The target is a bacteriohemerythrin from a Nitrospirota bacterium, a member of a family of non-heme iron proteins.

Target sequence: MQFIEWTQNMSVGIEEFDTHHRKLCSIINKLNDAVSGGKEDKIIREVLAELYNYTVYHFLAEEEAMERVEYPGYPLHRQEHLDLTLKTMELMRAAESSDIGGEVLDFLKNWLTHHILEVDKNYKEHFSSRSAG

The starting binder is a 66-residue miniprotein with two main helices: QSNLTEEQRKEIIREAFDDFYDKRRRYFYLKRRGLLGGDGSAEREYLAARQAYYDAKRAYLNAPLQ

The site is largely helical. It combines nonpolar target residues (V56, L60, L82, L86, M89, M92) and tyrosines (Y52, Y74) with acidic residues (E63, E64, E67, E70, E90, E96) and arginines (R68, R78, R93). All structures and outcomes here are computed predictions, with no laboratory measurement behind them. Each round makes replacements in the template, the best design up to that point, and is judged against it.

In the first round, E6D/K57A is predicted to be favorable for binding. The shorter acid at position 6 in helix 1 keeps the salt bridge to target R93, and alanine in helix 2 still rests against target M89. Binder I13 also reaches M89, F20 meets target L60, and D18 pairs with target R78. Removing a long, charged side chain beside methionine may let the helices settle, although the replacements are not tested separately. This variant becomes the template.

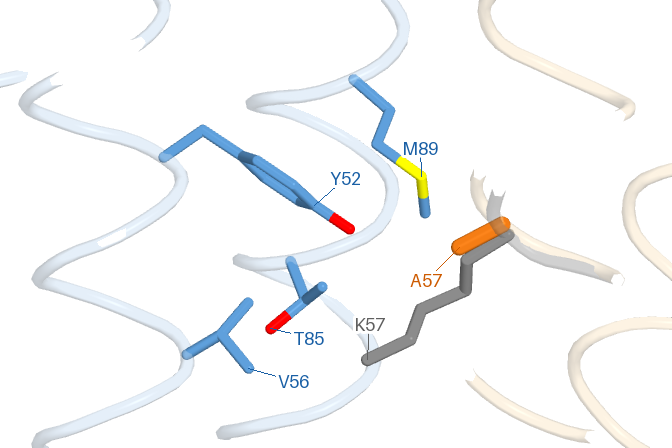
K57A beside target Y52, V56, T85 and M89, with the old side chain in gray, the new one in orange and target residues in blue. Dashes in these pictures mark polar contacts in a single prediction; some don't hold up in repeat predictions, and the text doesn't count them.

Assuming the binder acquires R14Y/F28Y, the complex is expected to be less stable. Both helix 1 tyrosines preserve the earlier packing, Y14 on target L82 and L86 and Y28 on target E64, and they add hydrogen bonds to target D83 and E64, respectively. Binder I13, however, loses target M89. Extra hydrogen bonds evidently do not guarantee a better prediction, and the template stands.

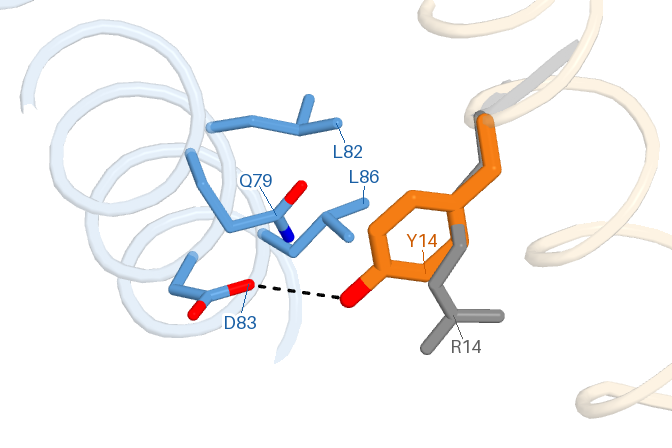
R14Y with target Q79, L82, D83 and L86.

Y53M likely leaves complex formation unaffected. This helix 2 tyrosine only grazes target L82 and T85, and methionine is just as marginal beside target L60. Some helix 1 contacts rearrange, but position 53 appears to contribute little with either side chain. The replacement is not retained.

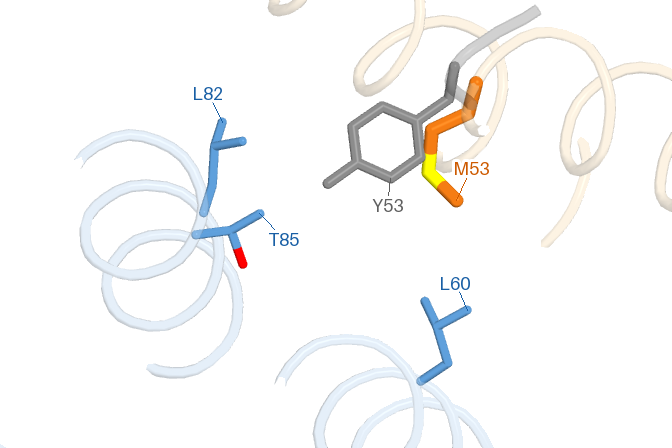
Y53M with target L60, L82 and T85.

The I13M/R24L variant is computed to bind far less favorably than the template, and the model cannot place it reliably. In the template, I13 lies on target L86 and M89, while R24 lies along target E63 and E67 and forms a salt bridge with E63. Leucine cannot offer charge to this acidic patch, a plausible cost, though the methionine may share responsibility.

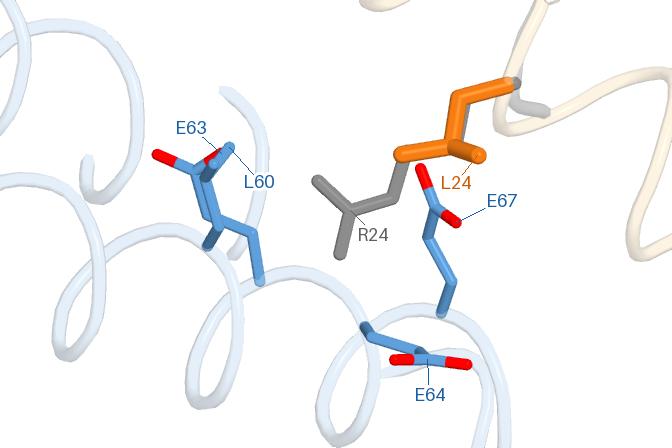
R24L, laid onto the earlier design's pose, with target L60, E63, E64 and E67.

F17T is predicted to be strongly unfavorable for binding. The helix 1 phenylalanine spans target R78 and L82, whereas threonine reaches only L82. Nearby, binder D18 loses its salt bridge to R78 and binder Y21 leaves target Y74. Since the replacement is made alone, it suggests that engagement of R78 from position 17 supports this part of the interface.

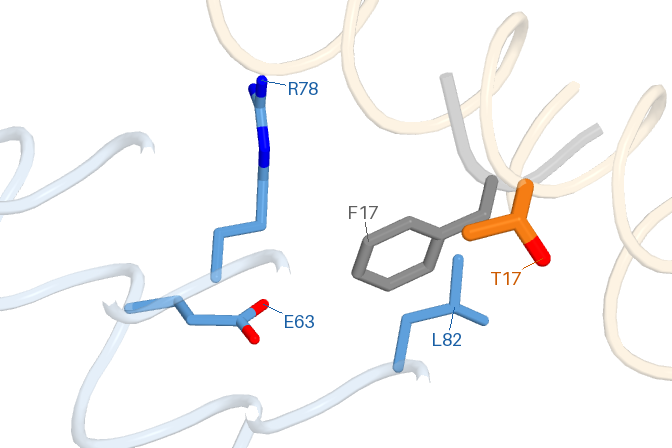
F17T with target E63, R78 and L82.

With F17Y/P64A, the complex is expected to be much less stable. Tyrosine keeps the phenylalanine's contacts and adds a hydrogen bond to target E63. In the binder's terminal loop, however, alanine loses the proline's backbone hydrogen bond to target R93, and binder Y60 and A63 lose theirs too. Proline may hold the loop in shape, but a penalty from the tyrosine cannot be excluded.

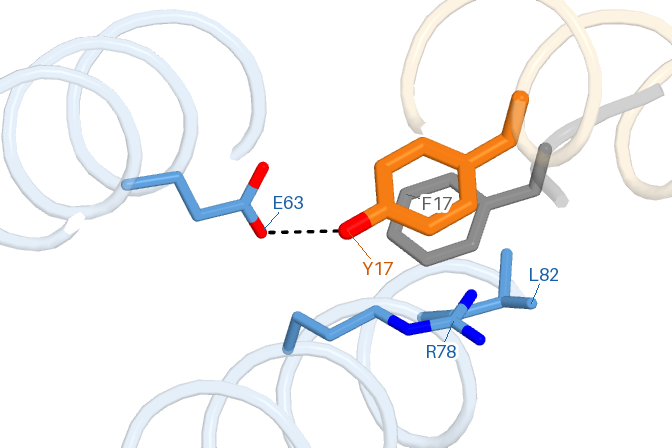
F17Y with target E63, R78 and L82.

F17W/A57I likely disfavors complex formation, and by a wide margin. Both replacements enlarge side chains that already touch the target, position 17 at R78 and L82 and position 57 at M89. Crowding is a reasonable guess, but no dependable arrangement of the complex emerges in which to check it.

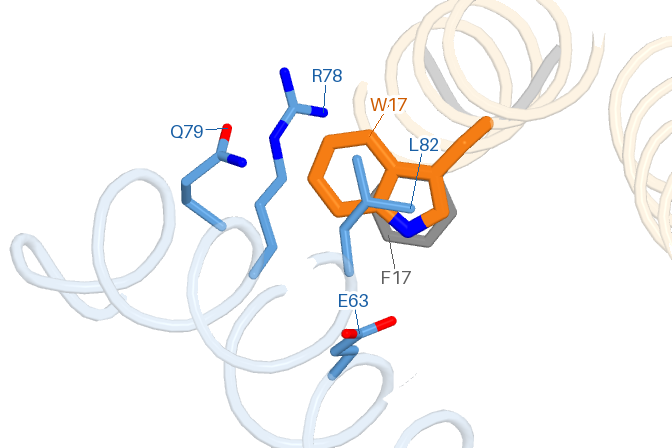
F17W with target E63, R78, Q79 and L82.

The D6L/R25H variant is modelled to bind about as favorably as the template. Leucine exchanges the salt bridge with target R93 for packing against it. Histidine, in helix 1, hydrogen-bonds to and rests on target E67, which the arginine scarcely reaches. Either both positions are tolerant or their effects cancel, and neither replacement is kept.

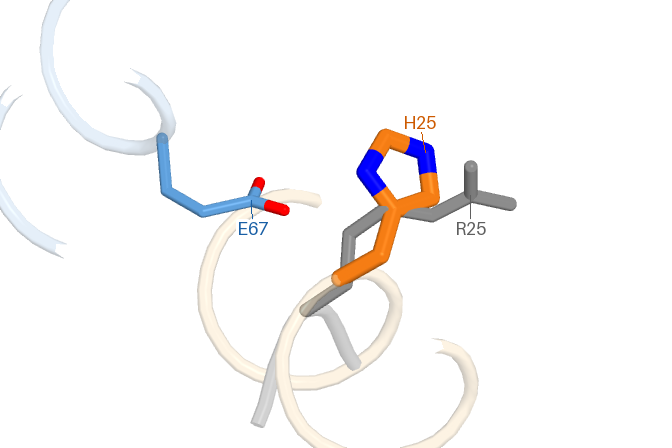
R25H with target E67.

R14I/L65S is predicted to be unfavorable for binding. Isoleucine covers target L82 and L86 as the arginine's aliphatic stem does, but serine in the terminal loop gives up most of the leucine's contact with target R93. Binder A63 also loses its backbone bond to R93, and I13 leaves target M89. A looser loop or a shifted helix 1 could account for the decline.

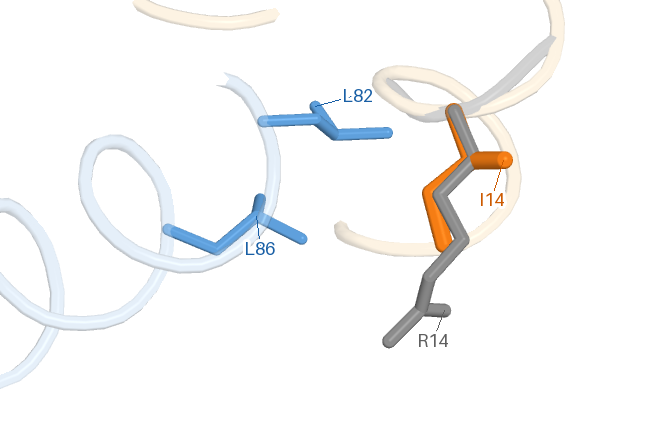
R14I with target L82 and L86.

If the binder acquires R24S/L61V, the complex is expected to be far less stable, with no well-defined binding geometry. Serine lacks the reach and charge that R24 brings to target E63 and E67. Valine shortens the helix 2 leucine that sits among target Y52, M89 and M92. An ionic anchor and a hydrophobic one are thus altered together, and their costs cannot be separated.

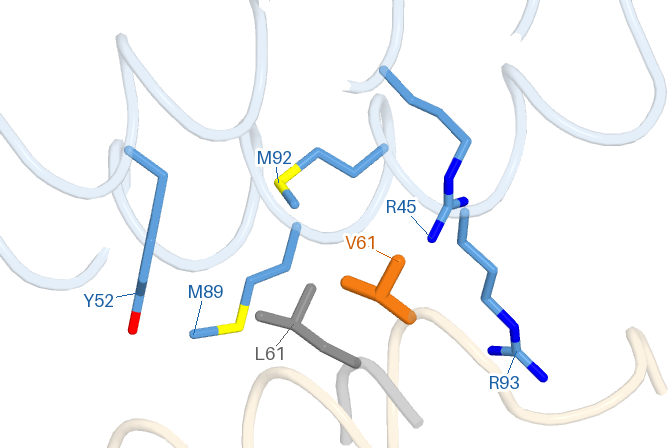
L61V with target R45, Y52, M89, M92 and R93.

F28Y/A63S likely has no appreciable effect on complex formation. Y28 hydrogen-bonds to target E64 and extends its packing to target E67 and R68, while serine in the loop maintains a hydrogen bond to target R93. The template is unchanged. That F28Y is tolerated here hints that R14Y was the costly replacement in the second round.

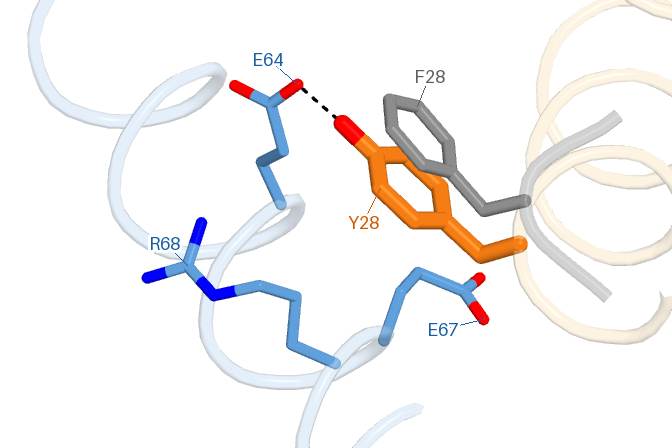
F28Y with target E64, E67 and R68.

The Y21A variant is predicted to bind more favorably than the template. The helix 1 tyrosine lies on target Y74 and R78, and alanine retains only R78. Binder R25, a turn along the helix, now packs against Y74 and forms a salt bridge with target E67. The ring may have been obstructing this arrangement, which seems to outweigh the loss of binder D18's salt bridge to R78. Y21A joins the template.

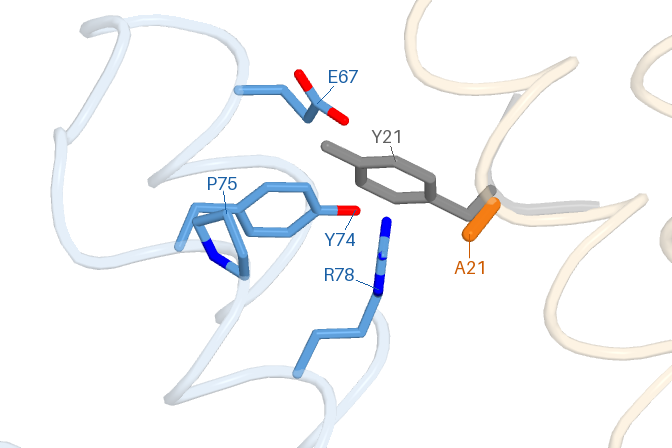
Y21A with target E67, Y74, P75 and R78.

R14D/L61R is predicted to be highly unfavorable for binding, and the binder finds no convincing position. Aspartate puts a short, charged side chain where R14 covers target L82 and L86. Arginine brings charge into the leucine's place among target Y52, M89 and M92. Either could be costly, since burying a charge against nonpolar surface strips away water without providing a partner.

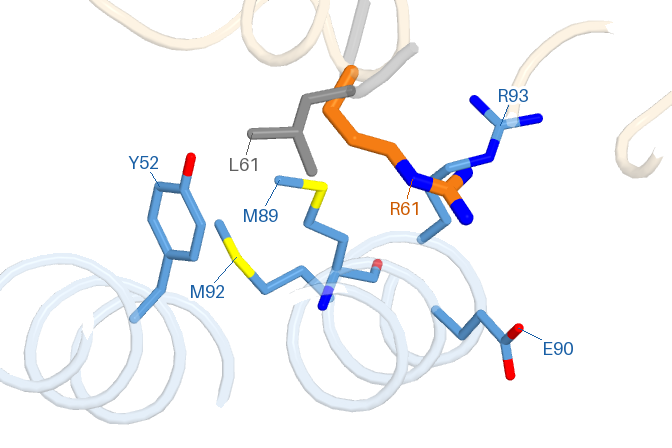
L61R, laid onto the earlier design's pose, with target Y52, M89, E90, M92 and R93.

Assuming the binder acquires S2P/F17N, the complex is expected to be more stable. Position 2, in the opening loop, makes no persistent target contact as either residue. Asparagine stays against target L82 and hydrogen-bonds to target R78, and binder D18 regains its salt bridge to R78. An amide may engage this arginine in a way threonine did not, although the template now carries A21 and the proline could help indirectly. Both replacements are carried forward.

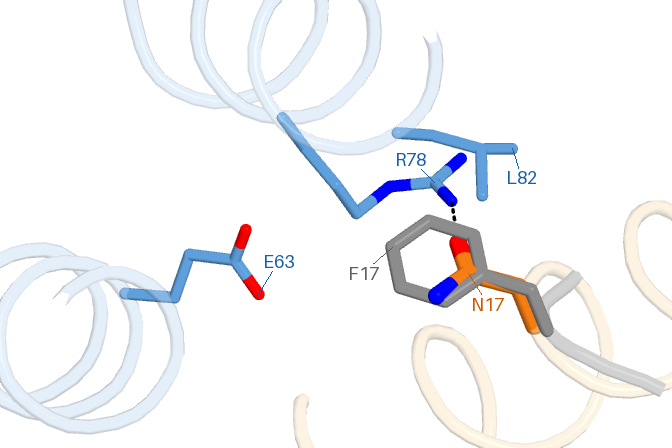
F17N with target E63, R78 and L82.

N17V/R32M likely disfavors complex formation. Valine keeps target L82 but, like threonine, does not engage R78. Near the end of helix 1, methionine rests on target R68 and forfeits the arginine's salt bridge to target E70 and hydrogen bond to the backbone of E67. Both replacements remove polar interactions, so either may contribute.

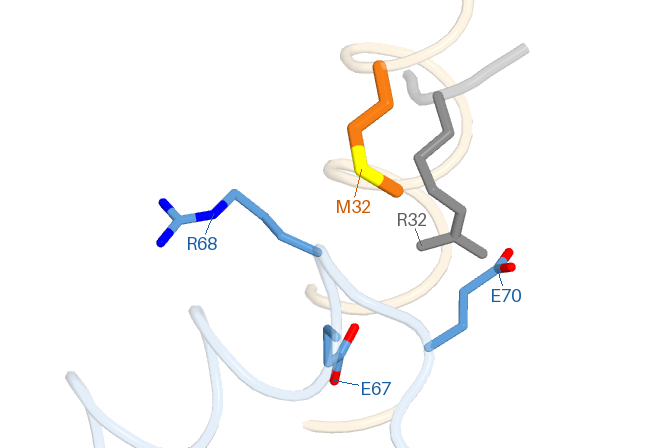
R32M with target E67, R68 and E70.

The R24H/R25Q variant is modelled to bind less favorably than the template. Histidine hydrogen-bonds to target E67 but loses the arginine's salt bridge to target E63 and hydrogen bond to target Y74. Glutamine preserves packing on E67 and Y74 without the salt bridge to E67. Largely neutral side chains appear to be weaker partners for this acidic patch.

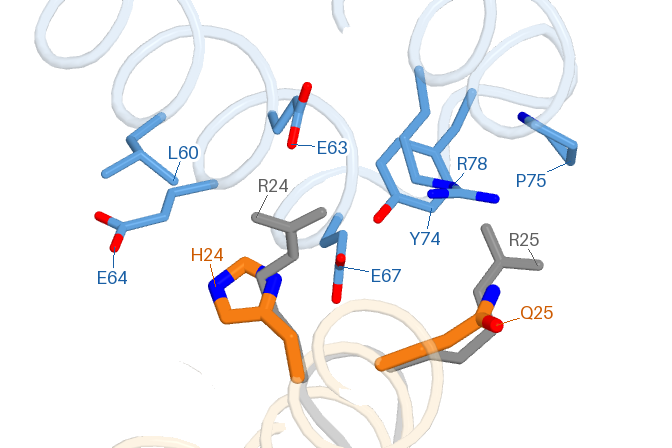
R24H/R25Q with target L60, E63, E64, E67, Y74, P75 and R78.

Y54L/Y60W is predicted to be neutral for binding. In helix 2, leucine gives up the tyrosine's contact with target L60 and only brushes target V56. Tryptophan keeps the packing on target M89 and R93 and the backbone bond to R93. It also reaches target E90, while binder K10 ceases to pack on L86 and E90. Gains and losses may balance, and the template stays as it is.

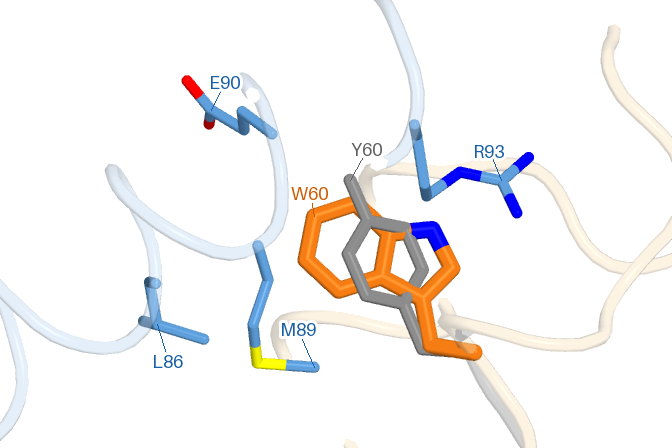
Y60W with target L86, M89, E90 and R93.

With K10Y/A63V, the complex is expected to be much less stable. The helix 1 tyrosine keeps target L86 but loses the lysine's salt bridge to target E90. Valine touches target A49 instead of bonding through its backbone to target R93, and binder Y60 loses its bond to R93 as well. Binder R9 also comes near R93, a like charge. The decline plausibly reflects this combined disruption, and the variant is set aside.

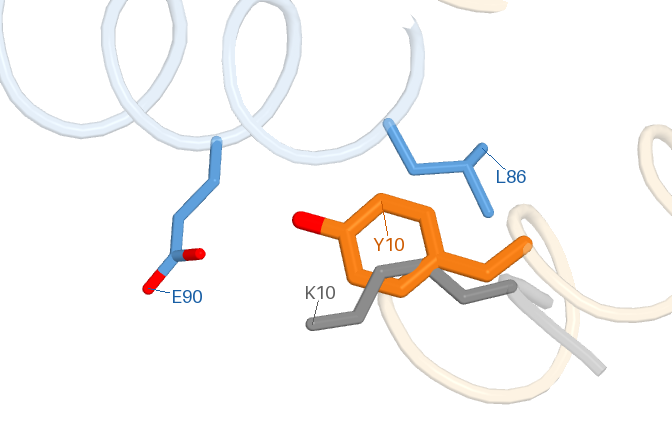
K10Y with target L86 and E90.

The best design overall carries S2P/E6D/F17N/Y21A/K57A. It has a confidently modelled interface and is predicted to bind far more favorably than the starting binder.

Final sequence: QPNLTDEQRKEIIREANDDFADKRRRYFYLKRRGLLGGDGSAEREYLAARQAYYDAARAYLNAPLQ

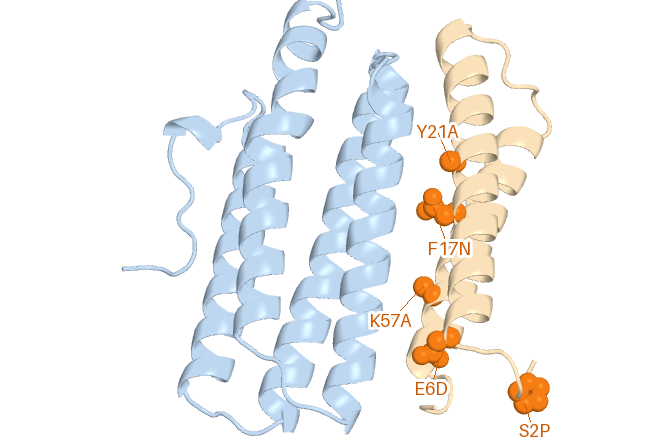
The whole final complex, with the target in pale blue, the binder in pale orange and side chains that differ from the start as orange spheres.

The predictions favor a binder that meets the target's acidic residues with long, positive side chains: R24 at E63, R25 at E67, R32 at E70 and K10 at E90. Against the target's nonpolar surface, they favor I13 and the stem of R14 over L86 and its neighbors, an aromatic residue at position 60 on M89, and leucine at position 61 among Y52, M89 and M92. Small side chains suit binder positions 21 and, less certainly, 57. Position 17 fares best with asparagine, which touches target L82 while hydrogen-bonding to R78, and the terminal loop appears to need its backbone bonds to target R93. Binder positions 6, 28, 53 and 54 seem more permissive.

The predictions argue against removing the positive charge at position 24, introducing charge at 61, placing short branched residues at 17, enlarging 17 and 57 together, or disturbing the loop at 63 to 65. Most of this advice rests on paired replacements; the clearest individual evidence is for alanine at position 21 and against threonine at position 17.